Researcher: The target is a DHHA1 domain-containing protein from a Bacteroidales bacterium: MGMALNERMTVLSELRTAYISLTKKDLTDFNHVKGDTEGFVNLPLSIKGINFSVLFIEKDNFVKLSFRSRGRFPVNEFASKYFAGGGHRNASGGESYDTLENTIKYFLKVLEENADRLKNVF

The starting design is a 65-residue minibinder: MLTEEQIKEVIKIMYWNDDADWEELKELFYDLAEEKGWGDKLDFIFSDDNLKEALEIVRELRKKQ

Co-folded model of the target and the binder:
């Protein structure tokens, strides 16, 4: 599990961000049971210098997103603005009605638009 | 008793963080109360009646997904 999860993680050190992406096939291969992804979104925050973590989970008709941040980057505002979501300043969720690939591409675009906040907010 | 605003905020946190365990949710609720100035009501947020109410609302919202 840890080895497979690491293969699904992408680290963007200059943006202090890491994300994990799970396809429907990945969920099947994990023999997915409700709650199996509990805590996954927090794992990238254990990496030194990473303050923003995102978990993408491919569903049948949409992508479910989970967001976590360390410090003052407000993931609830990010989730609400870009991913129809909400939550707490350091822990939020969202949805994307697109493919997993397009959702990640869009995420990377809007992440870069927030680069100054990501580099300077603790 | 939680206010309508307090219930709404607690439900929002619970709804969007279905991958959080109870310990993480408790920390999020404490952080929320501190941010909003609800510090004197922290024990009130975690009363059995308030938790039961919030859980029922979240359960109903999730049935629509």
């Amino acid at each position: 599990m840890g080895m497979a999860l690491n293969e699904r993680m992408t680290v963007l050190s200059e943006l202090r961000t890491a994300y994990i992406s799970l396809t429907k096939k990945d969920l099947t291969d994990f023999n997915h049971v409700k709650g199996d992804t509990e805590g996954f979104v927090n794992l990238p925050l254990s990496i030194k210098g990473i303050n923003f973590s995102v978990l993408f989970i491919e569903k049948d008709n949409f992508v479910k997103l989970s967001f976590r941040s360390r410090g003052r980057f407000p993931v609830n505002e990010f989730a609400s603005k870009y991913f129809a979501g909400g939550g707490h300043r350091n822990a939020s969720g969202g949805e994307s009605y697109d493919t997993l690939e397009n959702t990640i591409k869009y995420f990377l675009k809007v992440l870069e638009e927030n680069a100054d906040r990501l580099k300077n907010v603790f | 008793m939680l206010t309508e605003e307090q219930i709404k905020e607690v439900i929002k946190i619970m709804y969007w963080n279905d991958d959080a365990d109870w310990e993480e949710l408790k920390e999020l609720f404490y952080d929320l109360a501190e941010e909003k100035g609800w510090g004197d009501k922290l024990d009130f947020i975690f009363s059995d009646d308030n938790l039961k109410e919030a859980l029922e609302i979240v359960r109903e919202l999730r049935k629509k997904q």

Where does it sit?

Modeller: It lies against the target's strands carrying Lys64, Ser66, Arg68 and Ala91, and a glycine-rich loop leading to His88 and Arg89. The target's Glu38 and Asn42 also line the site. All structures and effects on binding here are computed predictions, not measurements.

Researcher: What does mutating aspartate 18 to histidine do, in the loop after the binder's first helix?

Modeller: It is expected to reduce affinity sharply. Asp18 forms a salt bridge with the target's Lys64, which a mostly neutral histidine probably cannot replace. The variant has no reliable placement on the target.

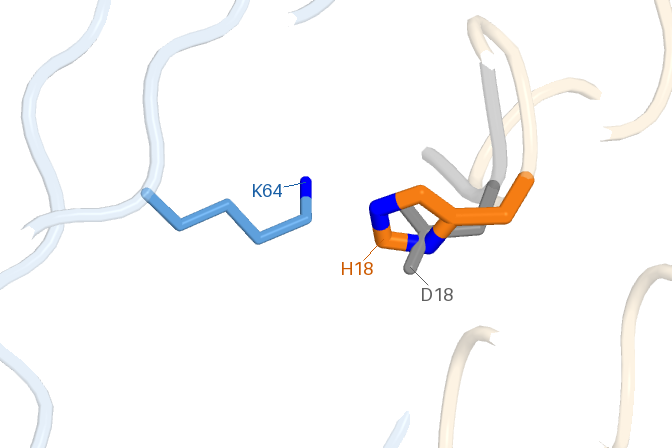
Aspartate 18 to histidine is overlaid on the earlier pose near the target's Lys64, with the old side chain gray, the new one orange and the target blue. Only one of the repeated predictions is pictured each time, with dashes for its possible hydrogen bonds; some don't hold up in repeat predictions, and the text doesn't count them.

Researcher: What about isoleucine 13 to valine, tryptophan 16 to methionine, aspartate 31 to alanine and glutamate 35 to glutamine, across the first two helices?

Modeller: The modelled interface deteriorates badly, leaving the pose uncertain. Ile13 and Asp31 originally touch the target's His88, while Trp16 covers its glycines. Their exposed backbone plausibly suits a flat ring better than methionine, but no mutation is isolated here.

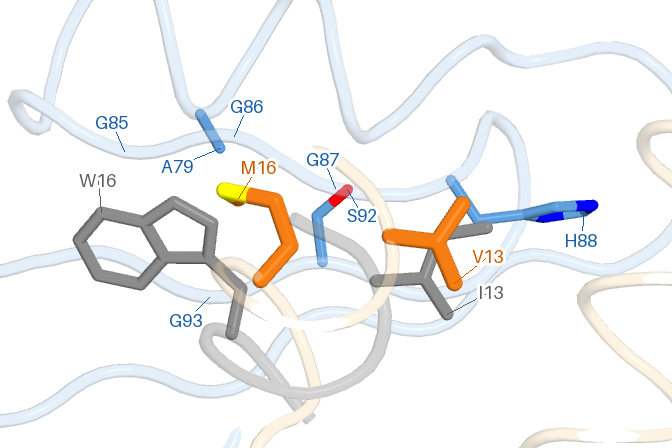
Tryptophan 16 to methionine and isoleucine 13 to valine are overlaid on the earlier pose by the target's Gly85 to His88.

Researcher: And asparagine 17 to proline, in the loop?

Modeller: Predicted affinity falls steeply, and no clear binding mode emerges. Asn17 hydrogen-bonds to the target's Arg68 and Ala91 backbone. Proline lacks that side-chain amide and may also distort the loop.

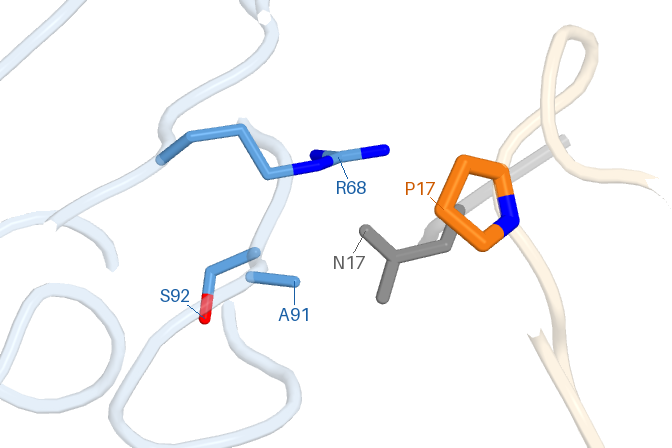
Asparagine 17 to proline is set on the earlier pose beside the target's Arg68, Ala91 and Ser92.

Researcher: Further along that loop, alanine 20 to glutamate?

Modeller: This is expected to reduce affinity greatly. Ala20 only grazes the target's Glu38 and Arg68. A longer, acidic side chain might be crowded or repelled by Glu38, though the new pose is too uncertain to tell.

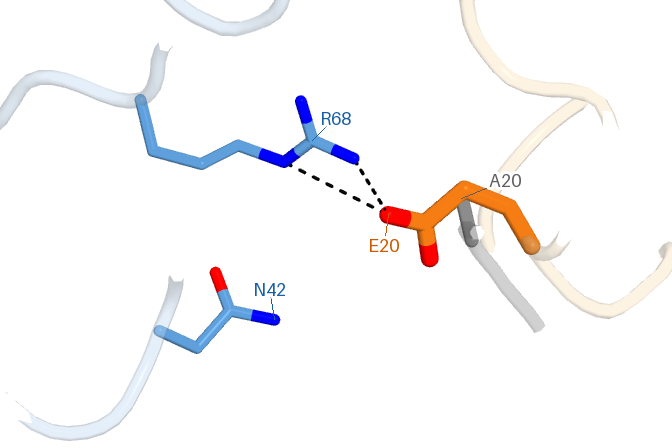
Alanine 20 to glutamate appears with the target's Asn42 and Arg68.

Researcher: How about tryptophan 16 to threonine, aspartate 18 to tyrosine, aspartate 19 to histidine and leucine 32 to glutamine?

Modeller: The modelled interface deteriorates, and the binder cannot be placed reliably. Leu32 originally just brushes the target's His88. The variant also removes the large ring and the acids paired with the target's Lys64 and Arg68, so several losses could contribute.

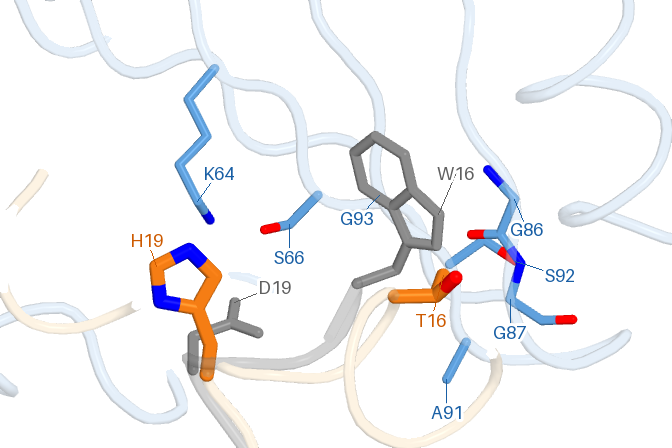
Tryptophan 16 to threonine and aspartate 19 to histidine are overlaid on the earlier pose near the target's Lys64, Ser66 and Gly87.

Researcher: What happens with aspartate 21 to glycine, in the loop?

Modeller: The modelled interface improves, making this the running best. Both residues only skim the target's Glu38, so the contacts offer no explanation. Less charge repulsion or a freer turn is possible.

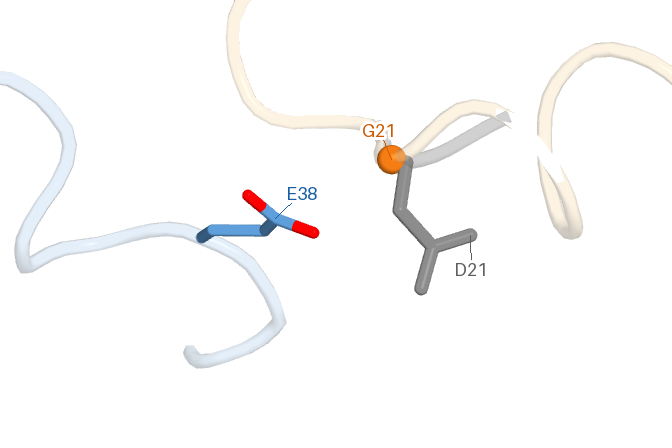
Aspartate 21 to glycine is shown beside the target's Glu38.

Researcher: From there, isoleucine 13 to phenylalanine, tryptophan 16 to arginine, glycine 21 to aspartate and asparagine 50 to isoleucine?

Modeller: Together they are expected to reduce affinity severely, with no dependable pose. Position 50 has no lasting target contact beforehand. Losing the tryptophan, reversing the glycine mutation and adding bulk near the target's His88 could each matter.

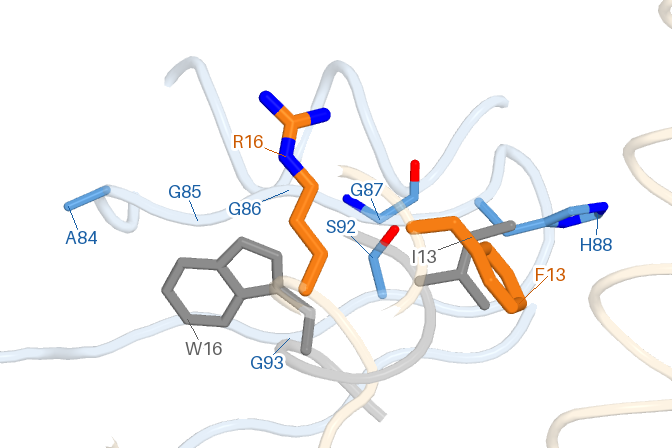
Tryptophan 16 to arginine and isoleucine 13 to phenylalanine are set on the earlier pose along the target's Ala84 to His88.

Researcher: And phenylalanine 46 to threonine, in the third helix?

Modeller: Predicted affinity is essentially unchanged. Neither residue consistently reaches the target, and the running best keeps Phe46.

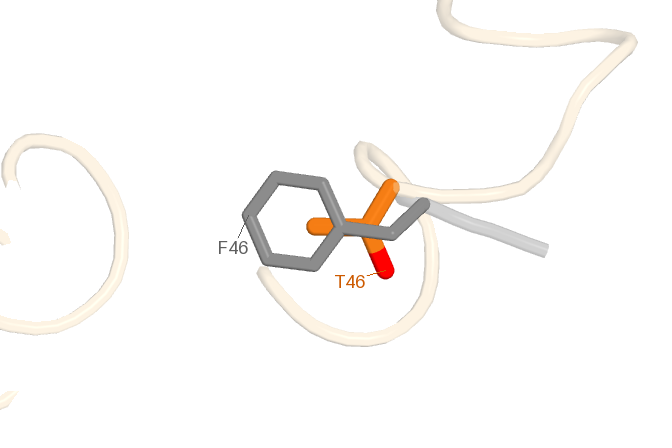
Phenylalanine 46 to threonine is shown with no target residue close enough to draw.

Researcher: What of lysine 12 to histidine, isoleucine 13 to valine, leucine 28 to isoleucine and the binder's lysine 64 to asparagine?

Modeller: This set is expected to enhance affinity and joins the running best. His12 keeps lysine's contact with the target's Gly87, adds a hydrogen bond to its backbone and reaches Gly86. Val13 still meets the target's His88, Ile28 still meets His88 and Ala91, and position 64 stays off the interface. Elsewhere, the binder's Leu32 settles against His88, and its Arg62 makes a backbone hydrogen bond to the target's Lys64, although this brings like charges close. His12 is a plausible contributor, but the credit cannot be divided.

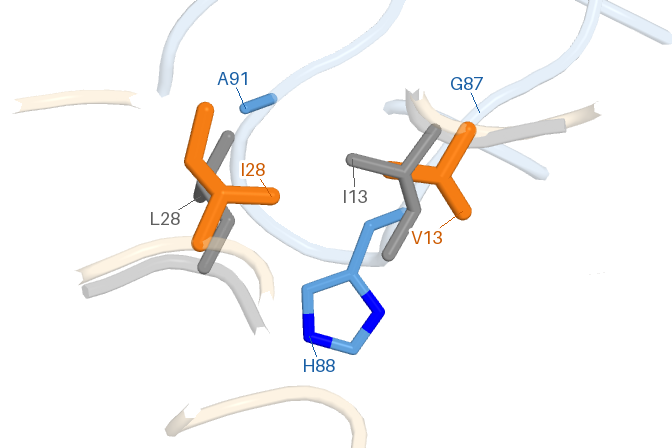
Leucine 28 to isoleucine and isoleucine 13 to valine appear with the target's Gly87, His88 and Ala91.

Researcher: Back in the loop, aspartate 19 to leucine?

Modeller: The modelled interface deteriorates. Asp19 hydrogen-bonds to the target's Ser66 and forms a salt bridge with its Arg68. Leucine can do neither and makes only glancing contacts, suggesting that this spot needs polar pairing. The binder's Asn17, Arg62 and Gln65 lose contacts too.

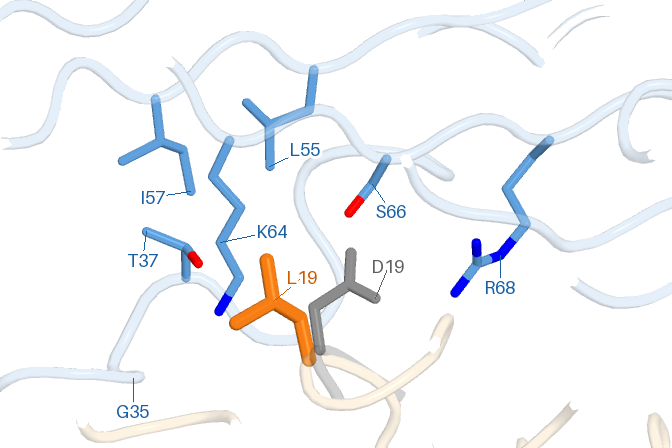
Aspartate 19 to leucine is shown among the target's Leu55, Lys64, Ser66 and Arg68.

Researcher: How does valine 13 to phenylalanine fare alone?

Modeller: It is expected to reduce affinity. The ring reaches the target's Gly87 as well as His88, but the binder's His12 and Leu32 lose their packing against Gly86 and His88, respectively. The extra bulk seems to displace its neighbours.

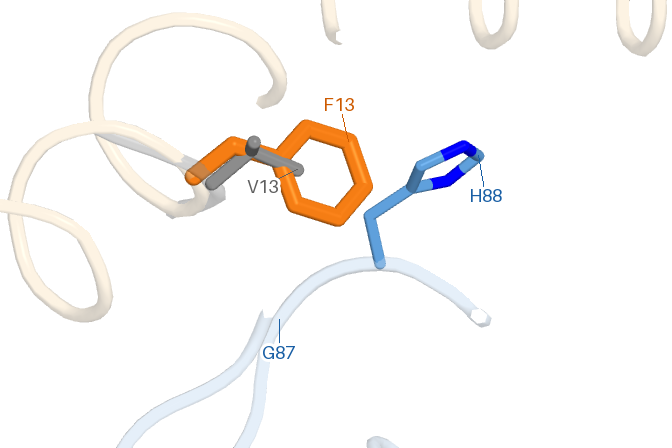
Valine 13 to phenylalanine appears beside the target's Gly87 and His88.

Researcher: And methionine 14 to valine, also in the first helix?

Modeller: The modelled interface improves, and Val14 is carried forward. Neither residue holds a target contact, so the effect is presumably indirect. The binder's Arg62 gains a hydrogen bond to the target's Gly94 backbone, while Val13 eases away from the target's His88.

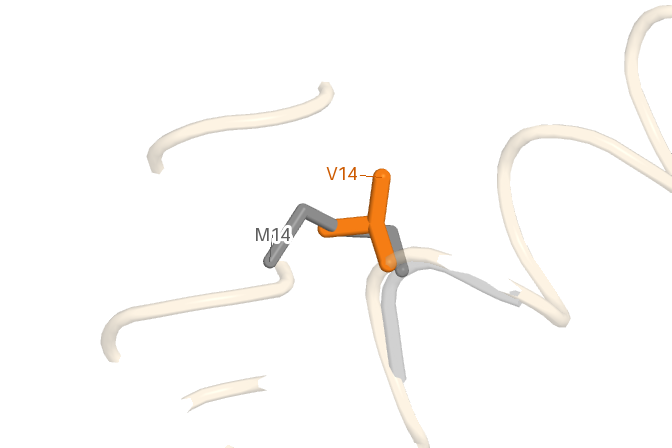
Methionine 14 to valine is shown with no target residue in drawing range.

Researcher: What about valine 13 to isoleucine, glutamate 35 to aspartate, lysine 36 to asparagine and lysine 41 to serine?

Modeller: This variant is expected to enhance affinity and becomes the running best. Ile13 restores packing against the target's His88. The shorter Asp35 keeps the salt bridge to the target's Arg89 and adds a hydrogen bond to His88. Positions 36 and 41 remain off the interface. A closer fit around His88 may explain the gain, though no mutation is isolated.

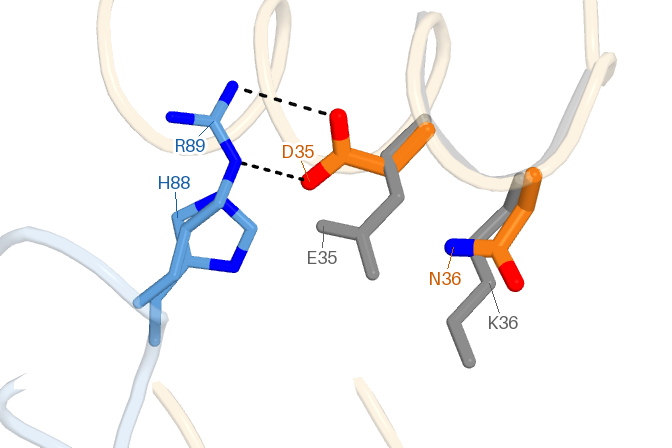
Glutamate 35 to aspartate and lysine 36 to asparagine appear with the target's His88 and Arg89.

Researcher: In the second helix, aspartate 31 to leucine?

Modeller: The modelled interface deteriorates sharply. Both side chains rest against the target's His88, so the contacts do not explain it. An acid may better suit a loop that also carries Arg89.

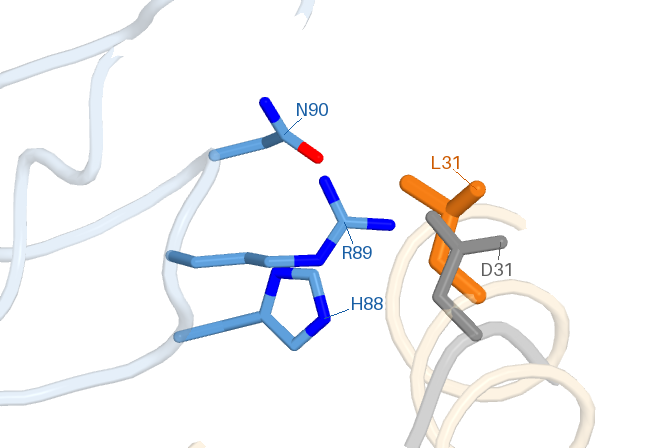
Aspartate 31 to leucine is shown by the target's His88, Arg89 and Asn90.

Researcher: And arginine 59 to glutamate, in the fourth helix?

Modeller: A large drop in affinity is expected. The salt bridge to the target's Glu38 disappears, and the binder's Arg62 loses its hold on the target's Lys64. Repulsion between the two acids may push this helix away.

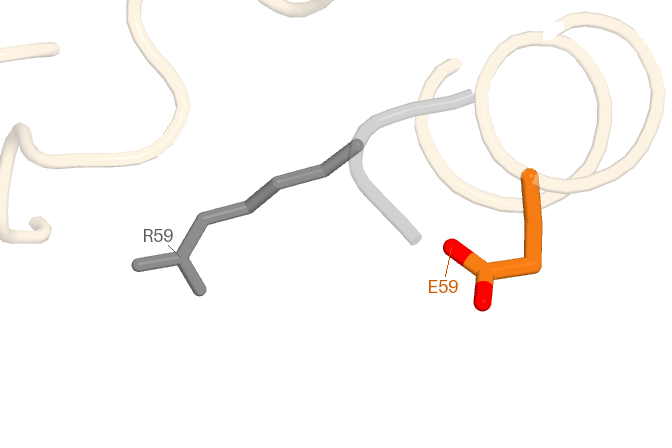
Arginine 59 to glutamate is shown with the old binder overlaid on the new pose and no target residue near enough to draw.

Researcher: What about isoleucine 28 to methionine, leucine 32 to phenylalanine, arginine 59 to glutamate and arginine 62 to glutamine?

Modeller: They are expected to reduce affinity greatly. Met28 keeps contact with the target's His88 and Ala91, but Phe32 only brushes His88, and positions 59 and 62 lose their salt bridges to the target's Glu38 and Glu95. The binder's Gly21 gains a backbone hydrogen bond to Glu38, while its Asp19 and Asp35 lose hydrogen bonding. The charge reversal at 59 is damaging alone, so the others cannot be judged separately.

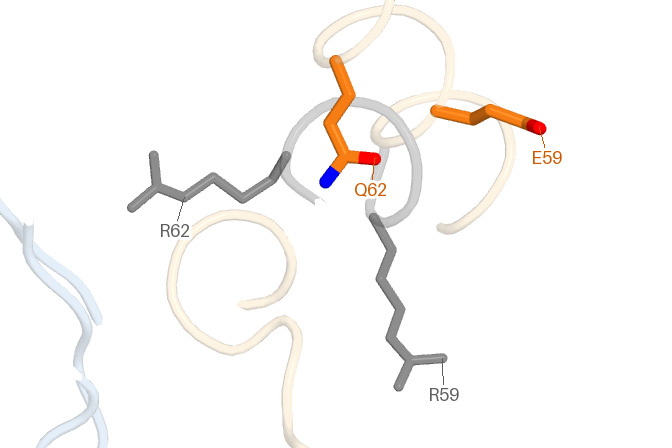
Arginine 62 to glutamine and arginine 59 to glutamate appear with the old binder overlaid on the new pose and no target residue in range.

Researcher: Which design is best overall?

Modeller: The one carrying His12, Val14, Gly21, Ile28, Asp35, Asn36, Ser41 and Asn64, with Ile13 restored. Its interface is confidently predicted and far better than the starting model's: MLTEEQIKEVIHIVYWNDDAGWEELKEIFYDLAEDNGWGDSLDFIFSDDNLKEALEIVRELRKNQ

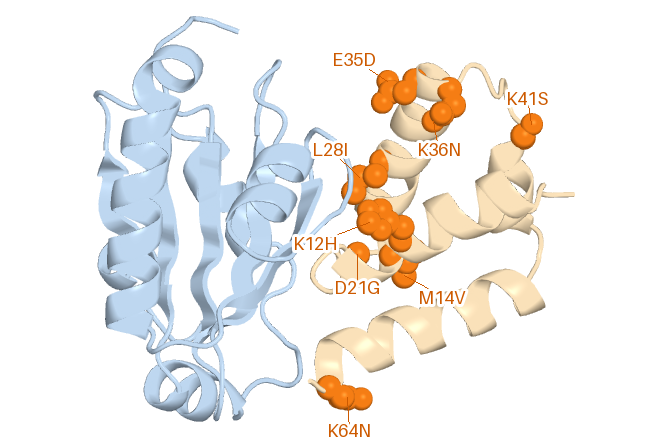
The final complex shows the target in pale blue and the binder in pale orange, with side chains that differ from the start as orange spheres.

Researcher: So what does this target want from a binder?

Modeller: The predictions favor a broad ring at binder position 16 over the target's glycines, with His12 bonding alongside, though neither is examined alone. They favor a polar binder loop, with Asn17, Asp18 and Asp19 engaging the target's Lys64, Ser66 and Arg68, and small residues at 20 and 21. The binder's Glu24, never varied, also pairs with Arg68.

Around the target's His88 and Arg89, they favor medium aliphatic side chains at 13, 28 and 32 and acids at 31 and 35. Arginines at 59 and 62 complement the target's Glu38 and Glu95. They argue against proline at 17, histidine at 18, glutamate at 20 or 59, leucine in place of the acid at 19 or 31, and a bulky ring at 13.